# Changing a helical minibinder against MurNAc alpha-1-phosphate uridylyltransferase

The starting design is a 93-residue minibinder that lays its first and fourth helices against MurNAc alpha-1-phosphate uridylyltransferase from Pseudomonadota. All structures and effects on binding described here are a prediction model's estimates, and none has been measured.

Target sequence: MSVDRAVVLAAGLGTRLKWLTDSRPKALMHVAGEPVIGHLIRSLVSQGISDIAVNAHHHAHALKTYLGDGSRFGCRIRISYEPVLLDSGGGVKQALDFLPGSGPVAVCNADVLSDFDIGRLANVIPDSGAAIGLVENARHHPGGDFALDGSSVLADGDSKLTFSGISLWQERLFDGYEEGAIFSLVEPMRKLIATGRCAGVRHNGYWFDIGRPSDLMRANRLFGR

Starting design: ELSEEERDEAMDEMIDLLIKFEELFEEAEEEDDDDDDDDSSKNVNKEDYRKFYRLVRKYFGGSSEKLDKKLDKAELSGNSFKPVVDVLEELLE

Modelled complex:
């Protein structure tokens, strides 16, 4: 199964450390001389993704200026503008209108840098469900989000992992939501977990959730001088 | 000239200080906090900010007039998280 479409979630900003996001969107902060979202886009394109919809809110103009139509990255990029924040799930629902074709869609947070292979999600995604990438818990998130038993994601367990912000979804899962609905991706994710239709993959490579100044420094160290 | 190992150690130390500052900032936001940061055990926090600025100046000072000016302001404005963010934004530009 090949994945050629993605939604990049750039409209939502973490509320923690707002001072950093107020001056510039996290997705446009630089790592090794290039915006974080630029690294993400290049990684997705290297994996065969040709069509990307990026949702945007406060910083839509800056994102549009940087991203253009995607040709500089070797892909097609469309901006899904949200005058009112739709949250991650609502964002994906609206962004899907900007993507041609059909089939599974990758969903990535714009502030995540990782060498995660989307193909690993494609290998385990249920026909009527989703697959999520999971990572080791950071110091500030020791409880984790979900447990993993083999490739089955569970709501609870002894050793929970952190959702990476990288997932793959059967597109029809969004058919039941209205245009403009405000909801988190966690809502359909929990429903899928409860019915055994959410697979998961543990990632042991690098992963940065650029939400803190220290994350930027660690990422710049890895990619830079 | 610094060795690669010496640069790595400096970067580790800067990252550790940033994590400490981030934790203190988050704790202050969650608590009703007009507390007494002047406690002698809390002087470590003030020294940690000075150490961070010294590390930045030692390894990156002189590379940019904007960075040097922000370091000067940060060292004069005291020991709080906002000036750390200002320095970092310039450093990573």
């Amino acid at each position: 199964m090949s994945v050629d479409r993605a939604v990049v979630l750039a409209a939502g900003l973490g509320t923690r450390l707002k001072w950093l996001t107020d001056s510039r969107p996290k997705a446009l902060m630089h790592v090794a001389g290039e915006p974080v979202i630029g690294h993400l886009i290049r990684s997705l394109v290297s994996q065969g993704i040709s069509d990307i919809a990026v949702n945007a809110h406060h910083h839509a103009h800056a994102l549009k200026t940087y991203l253009g139509d995607g040709s500089r990255f070797g892909c097609r990029i469309r901006i899904s503008y949200e005058p009112v924040l739709l949250d991650s799930g609502g964002g994906v629902k609206q962004a899907l209108d900007f993507l041609p074709g059909s089939g599974p869609v990758a969903v990535c947070n714009a502030d995540v840098l990782s060498d995660f292979d989307i193909g690993r999600l494609a290998n385990v995604i249920p026909d009527s469900g989703a697959a999520i990438g999971l990572v080791e818990n950071a110091r500030h998130h020791p409880g984790g989000d979900f447990a993993l038993d083999g490739s089955s994601v569970l709501a609870d367990g002894d050793s929970k992992l952190t959702f990476s912000g990288i997932s793959l979804w059967q597109e029809r899962l969004f058919d039941g939501y209205e245009e403009g609905a405000i909801f988190s991706l966690v809502e359909p994710m929990r429903k899928l977990i409860a019915t055994g239709r959410c697979a998961g993959v543990r990632h042991n490579g690098y992963w940065f959730d650029i939400g803190r100044p220290s994350d930027l420094m660690r990422a710049n160290r890895l990619f830079g001088r | 000239e610094l060795s690669e190992e010496e640069r790595d150690e400096a970067m580790d130390e800067m990252i550790d200080l940033l994590i400490k500052f981030e934790e203190l900032f988050e704790e202050a936001e969650e608590e009703d906090d007009d507390d007494d940061d002047d406690d002698s055990s809390k002087n470590v926090n003030k020294e940690d900010y000075r150490k961070f600025y010294r590390l930045v100046r030692k390894y990156f000072g002189g590379s940019s007039e904007k960075l040097d000016k922000k370091l000067d302001k940060a060292e004069l404005s005291g020991n709080s998280f906002k000036p750390v963010v200002d320095v970092l934004e310039e450093l990573l530009e």

The binder's first helix follows the target helix that runs from Pro213 to Arg221. At one end, binder Asp8 and Asp12 form salt bridges with target Arg221. In the middle, binder Met11, Met14, Ile15 and Leu18 gather around target Met217. Further along, binder Glu22 lies against target Arg212, Pro213 and Ser214, hydrogen bonding to the serine's backbone and side chain, while binder Glu26 pairs with that arginine.

Binder Phe25 joins Phe81 and Val85 of the fourth helix in covering target Trp19. Toward the end of the binder, Leu88 meets target Pro213 and Met217, Glu89 meets Leu20, Leu92 meets Leu216 and Asn220, and Glu93 forms a salt bridge with Arg24.

Each mutant carries two changes to the binder and is compared with the working design, the best found up to that point.

## D8E and E22N

What happens when Asp8 lengthens to glutamate and Glu22 becomes asparagine, both in the first helix?

Prediction: The mutant scores far below the starting design. The model cannot place it on the target with confidence, so there are no new contacts to read. Glutamate at 8 keeps the charge that paired with target Arg221, whereas asparagine at 22 is shorter and neutral. A poorer fit at target Ser214 is a plausible cause, though the two changes cannot be separated.

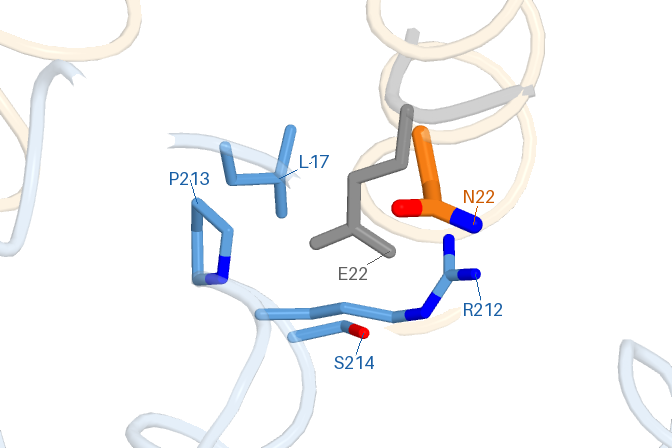
E22N laid onto the earlier design's pose near target Arg212, Pro213 and Ser214, with the old side chain gray, the new one orange and target residues blue. In every panel, a dashed line is a polar contact in that particular model; the description keeps to bonds found in a majority of the models.

## L88K and E89D

How does the fourth helix fare with lysine at 88 and aspartate at 89?

Prediction: This pair lands far below the starting design. Binder Leu88 covered target Pro213 and Met217, but the lysine turns to target Leu20, hydrogen bonding to its backbone and bringing a positive charge close to Arg24. Binder Asp89 only grazes that arginine, and binder Leu92 loses target Asn220. Trading a nonpolar contact for charge repulsion probably hurts, even though binder Leu91 now reaches Met217.

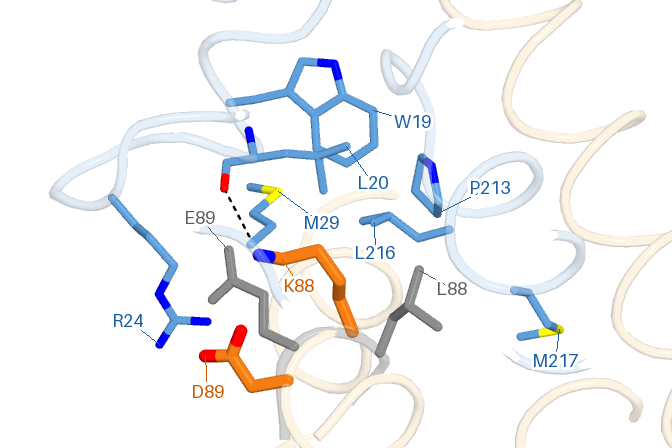
L88K and E89D with target Leu20, Arg24, Pro213 and Met217.

## E22I and E89R

What if Glu22 becomes isoleucine and Glu89 becomes arginine?

Prediction: The result is far below the starting design, and no reliable binding arrangement emerges. An isoleucine side chain cannot accept the hydrogen bonds that binder Glu22 took from target Ser214. The pair also makes the binder less negative opposite an arginine-rich surface. Either effect could contribute.

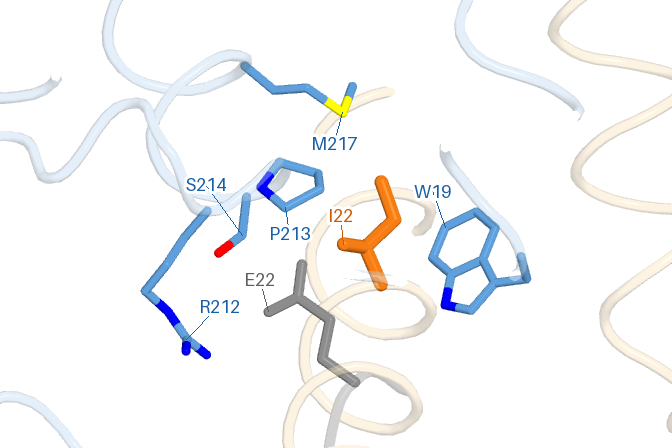
E22I with target Arg212, Pro213 and Ser214.

## E23N and E93Q

What comes of replacing two glutamates with neutral amides, at 23 in the first helix and at 93, the last residue?

Prediction: The mutant scores above the starting design and becomes the working design. Binder Glu23 had no lasting contact with the target, while Asn23 hydrogen bonds to target Arg212. Binder Gln93 gives up the salt bridge with target Arg24 and finds no regular partner. The new bond may outweigh a salt bridge at a mobile chain end, but neither change is tested alone.

In this design, binder Glu22 also forms a salt bridge with target Arg212. Binder Glu89 now rests on target Met29, and binder Phe81 reaches target Pro213.

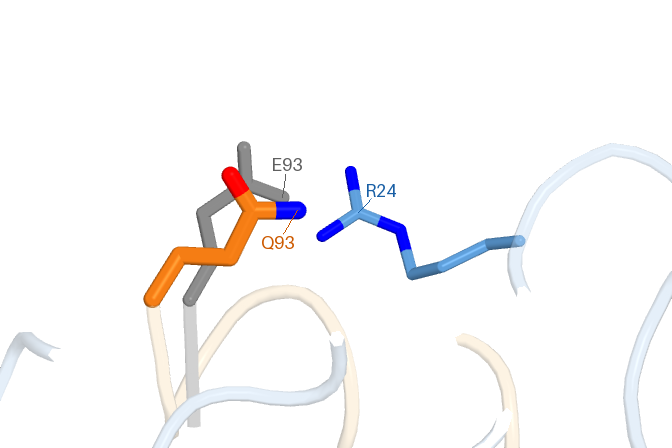
E93Q with target Arg24.

## I15V and E22W

How does the first helix respond to a smaller valine at 15 and a bulky tryptophan at 22?

Prediction: The score falls far below that of the working design. Binder Val15 keeps target Arg218 but no longer reaches Met217. Binder Trp22 leans on target Trp19 and Pro213, without the glutamate's bonds to Ser214 and Arg212. Binder Asn23 and Glu26 let go of Arg212 too. New contacts, including binder Ile19 against target His140, apparently cannot replace this polar network.

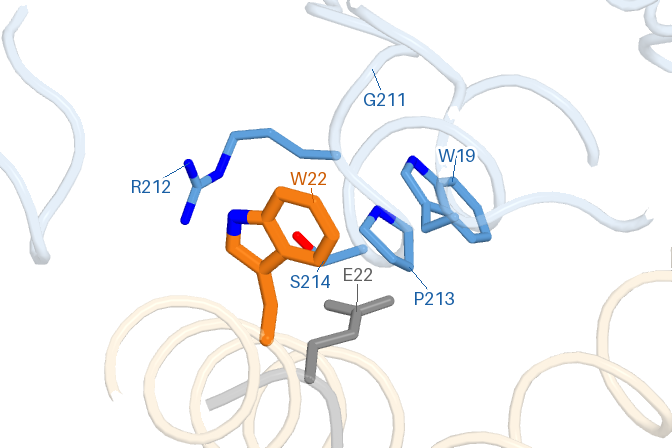
E22W with target Trp19, Arg212, Pro213 and Ser214.

## E89R and L91Q

What do arginine at 89 and glutamine at 91 do in the fourth helix?

Prediction: Together they score below the working design. Binder Arg89 leaves target Met29, lies against Leu20, hydrogen bonds to the backbones of Trp19 and Leu20, and forms a salt bridge with Asp22. Binder Gln91 loses the leucine's faint touch on target Met217. Binder Ile15 also slips off that methionine, while Leu88 gains it. The contacts do not clearly explain the drop, and they show that added polar bonds need not improve a design.

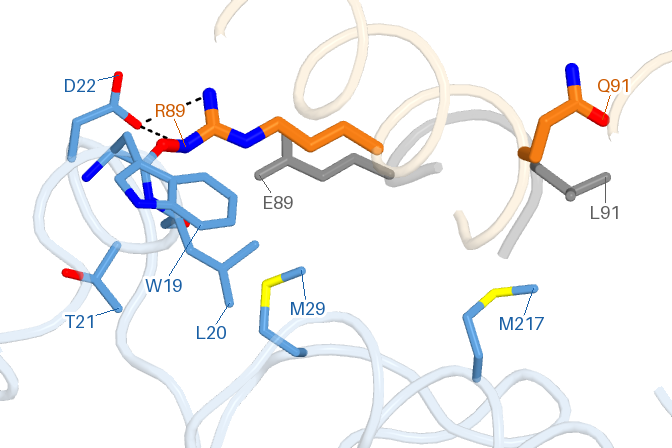
E89R and L91Q with target Trp19, Leu20, Asp22, Met29 and Met217.

## M11F and E89A

Suppose Met11 in the first helix becomes phenylalanine and Glu89 is trimmed to alanine. What follows?

Prediction: The mutant scores about level with the working design, which is kept. Binder Phe11 preserves the contacts with target Met217 and Arg221 and adds Arg218, while binder Ala89 sits by target Arg24 instead of Met29. Binder Phe60 and Leu88 gain Met217, but Ile15 loses it, and binder Asp12 loses its salt bridge with Arg221. Gains and losses may cancel, and there appears to be room for an aromatic ring at 11.

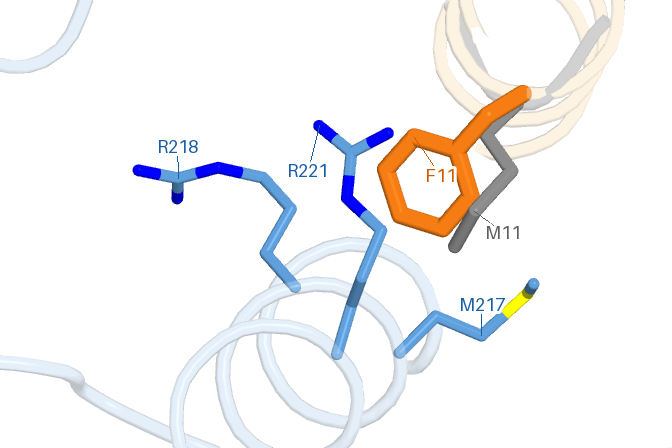
M11F with target Met217, Arg218 and Arg221, the old binder laid onto the new pose.

## E1G and E22D

What if the first residue becomes glycine and Glu22 shortens to aspartate?

Prediction: This mutant comes in below the working design. Position 1 stays clear of the target in both forms, which points toward position 22. The aspartate still hydrogen bonds to target Ser214 but loses the salt bridge with Arg212 and the contact with Pro213. The binder shifts, separating its Met14 from target Met217 and its Asn23 from Arg212. The charge is unchanged, so reach seems to matter as well.

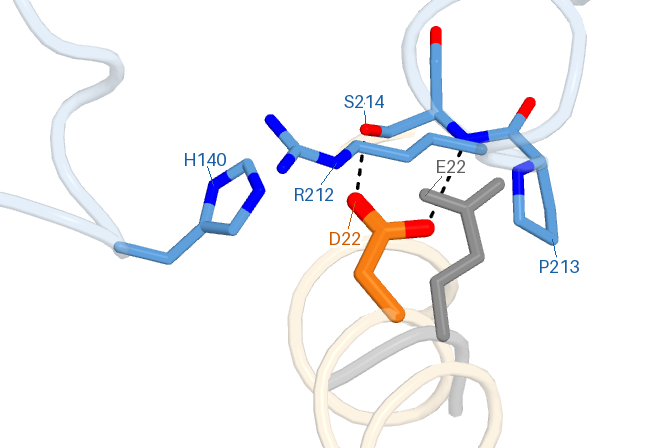
E22D with target Arg212, Pro213 and Ser214, the old binder laid onto the new pose.

## M11R and L88F

How do arginine at 11 in the first helix and phenylalanine at 88 in the fourth work together?

Prediction: They put the score far below the working design's. Binder Arg11 lies along target Met217 and Arg221 as the methionine did, but now sets one positive charge beside another. Binder Phe88 keeps target Pro213 and adds Met217, although binder Phe81 loses the proline. Repulsion from Arg221 is a likely cause, and crowding by the larger ring cannot be excluded.

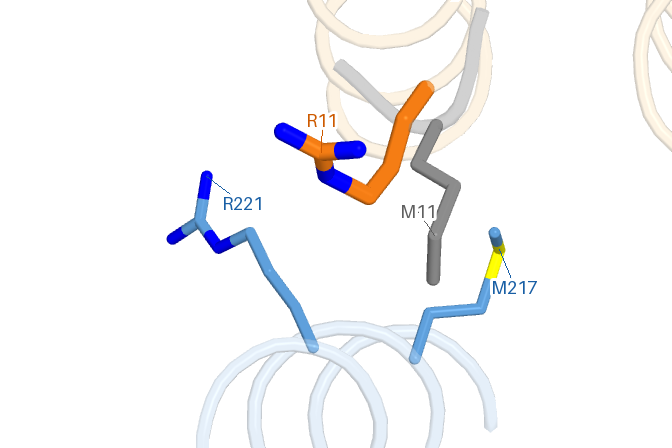
M11R with target Met217 and Arg221.

## E22K and L92N

What is the effect of lysine at 22 with asparagine at 92, near the end of the fourth helix?

Prediction: The mutant scores far below the working design, and its position on the target is uncertain. Lysine would put a positive charge where binder Glu22 paired with target Arg212. Asparagine would offer target Leu216 less nonpolar surface than binder Leu92 did. Both are reasonable suspects.

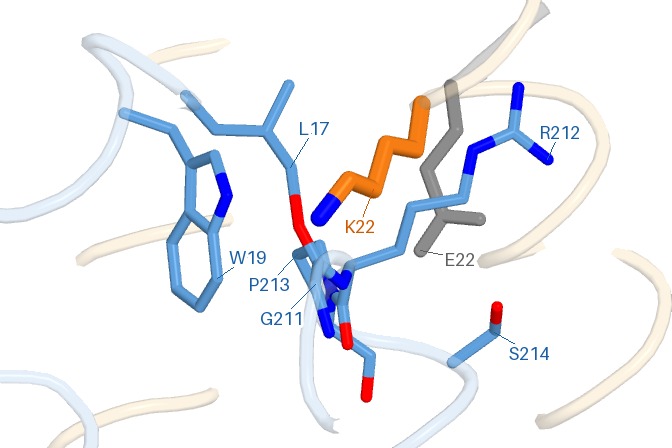
E22K laid onto the earlier design's pose near target Arg212, Pro213 and Ser214.

## E22M and F81M

What does methionine do at both 22 in the first helix and 81 in the fourth?

Prediction: Far below the working design is where this pair scores, with no dependable placement on the target. Methionine roughly matches glutamate in length but has no carboxylate for target Arg212 and Ser214. At 81 it replaces the ring that lay against target Trp19 and Pro213, so two neighboring parts of the interface may suffer at once.

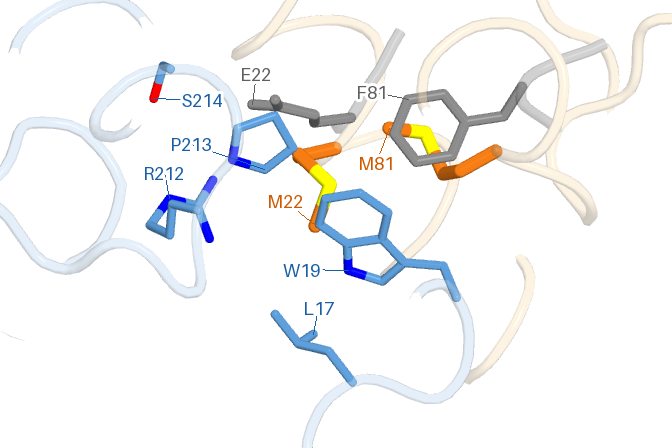
E22M and F81M with target Trp19, Arg212, Pro213 and Ser214.

## E22Q and E89D

How about two conservative changes, glutamine at 22 and aspartate at 89?

Prediction: The score drops far below the working design's. Binder Gln22 keeps the glutamate's close fit and its hydrogen bonds to target Ser214, but cannot form the salt bridge with Arg212. Binder Asp89 trades target Met29 for a salt bridge with Arg24, and binder Phe81 loses target Pro213. The result suggests that charge matters at 22. However, E89D also appears in the low-scoring mutant with L88K and may share the responsibility.

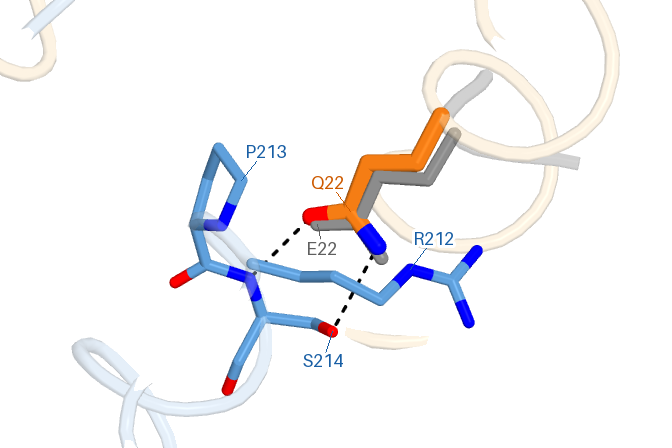
E22Q with target Arg212, Pro213 and Ser214.

## I15V and E22Q

And if glutamine at 22 is paired with valine at 15?

Prediction: This mutant also scores far below the working design, and the model finds no convincing way to seat it. Glutamine removes the charge facing target Arg212, and valine may fall short of target Met217, as it did alongside E22W. The case for an acid at 22 grows, though the valine's share remains unknown.

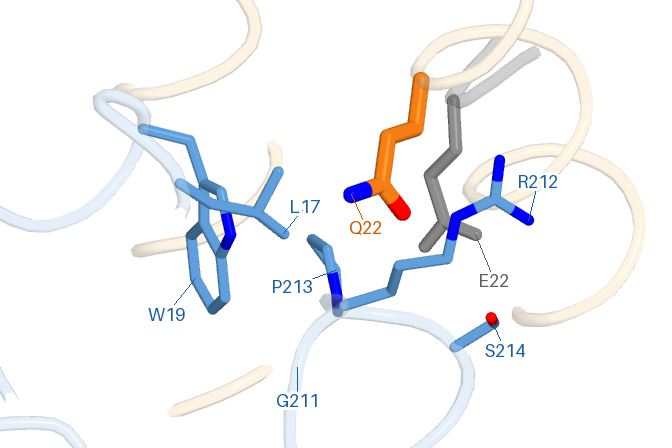
E22Q laid onto the earlier design's pose near target Arg212, Pro213 and Ser214.

## D68N and L92Y

What happens with asparagine at 68 in the third helix and tyrosine at 92 in the fourth?

Prediction: The pair scores above the working design and takes its place. Position 68 stays off the target before and after. Binder Tyr92 retains the leucine's contacts with target Leu216 and Asn220 and extends to Met217, while its backbone hydrogen bonds to the backbone of target His30. The larger ring plausibly fills this edge of the site better, although an indirect benefit from Asn68 is possible.

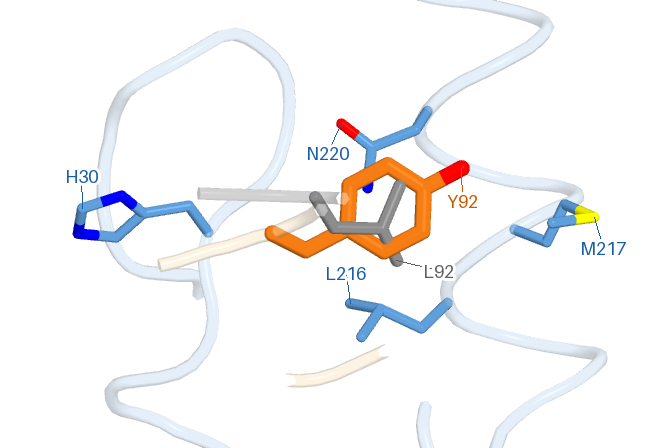
L92Y with target His30, Leu216, Met217 and Asn220.

## M14A and S40M

What results from alanine at 14 in the first helix and methionine at 40 in a loop?

Prediction: The mutant scores below the working design. Binder Met14 lay against target Met217, which the small alanine only brushes. Position 40 does not engage the target in either form. Binder Asp8 gains a salt bridge with target Arg225, while binder Phe81 loses target Pro213. Thinner nonpolar coverage is the simplest explanation.

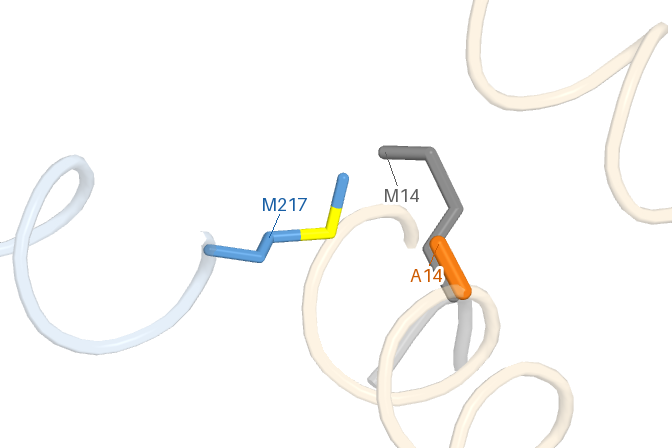
M14A with target Met217.

## The final design

The best design overall carries E23N, D68N, L92Y and E93Q. It scores far above the starting design, and its interface is predicted with confidence.

Final design: ELSEEERDEAMDEMIDLLIKFENLFEEAEEEDDDDDDDDSSKNVNKEDYRKFYRLVRKYFGGSSEKLNKKLDKAELSGNSFKPVVDVLEELYQ

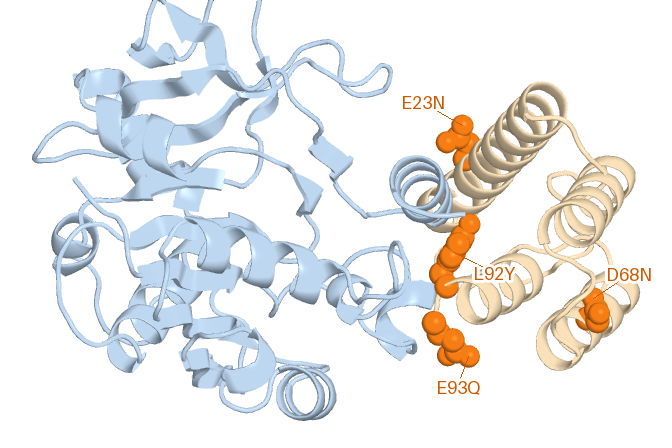
The whole final complex, with the target pale blue, the binder pale orange and the side chains that differ from the start as orange spheres.

## What this target wants from a binder

The predictions favor glutamate at binder position 22, where it has both the reach and the charge to engage target Ser214 and Arg212 together. Every mutant that replaces it scores lower, although each carries a second change. Binder Asn23 and Glu26 complete the network around Arg212, and binder Asp8 and Asp12 supply acids for target Arg221.

Between these polar ends, the predictions favor substantial nonpolar side chains at binder positions 11, 14, 15 and 18 around target Met217, with phenylalanine apparently tolerated at 11. Binder Phe25, Phe81 and Val85 cover target Trp19, and Phe81 and Leu88 cover Pro213. Tyrosine appears to suit position 92, against target Leu216, Met217 and Asn220. The salt bridge from position 93 seems dispensable.

The modelled results argue against positive charges at binder positions 11, 22 and 88, all near target arginines, and against shrinking the side chains at 14 and 15. Extra polar bonds from position 89 bring no predicted gain in the pairs tried.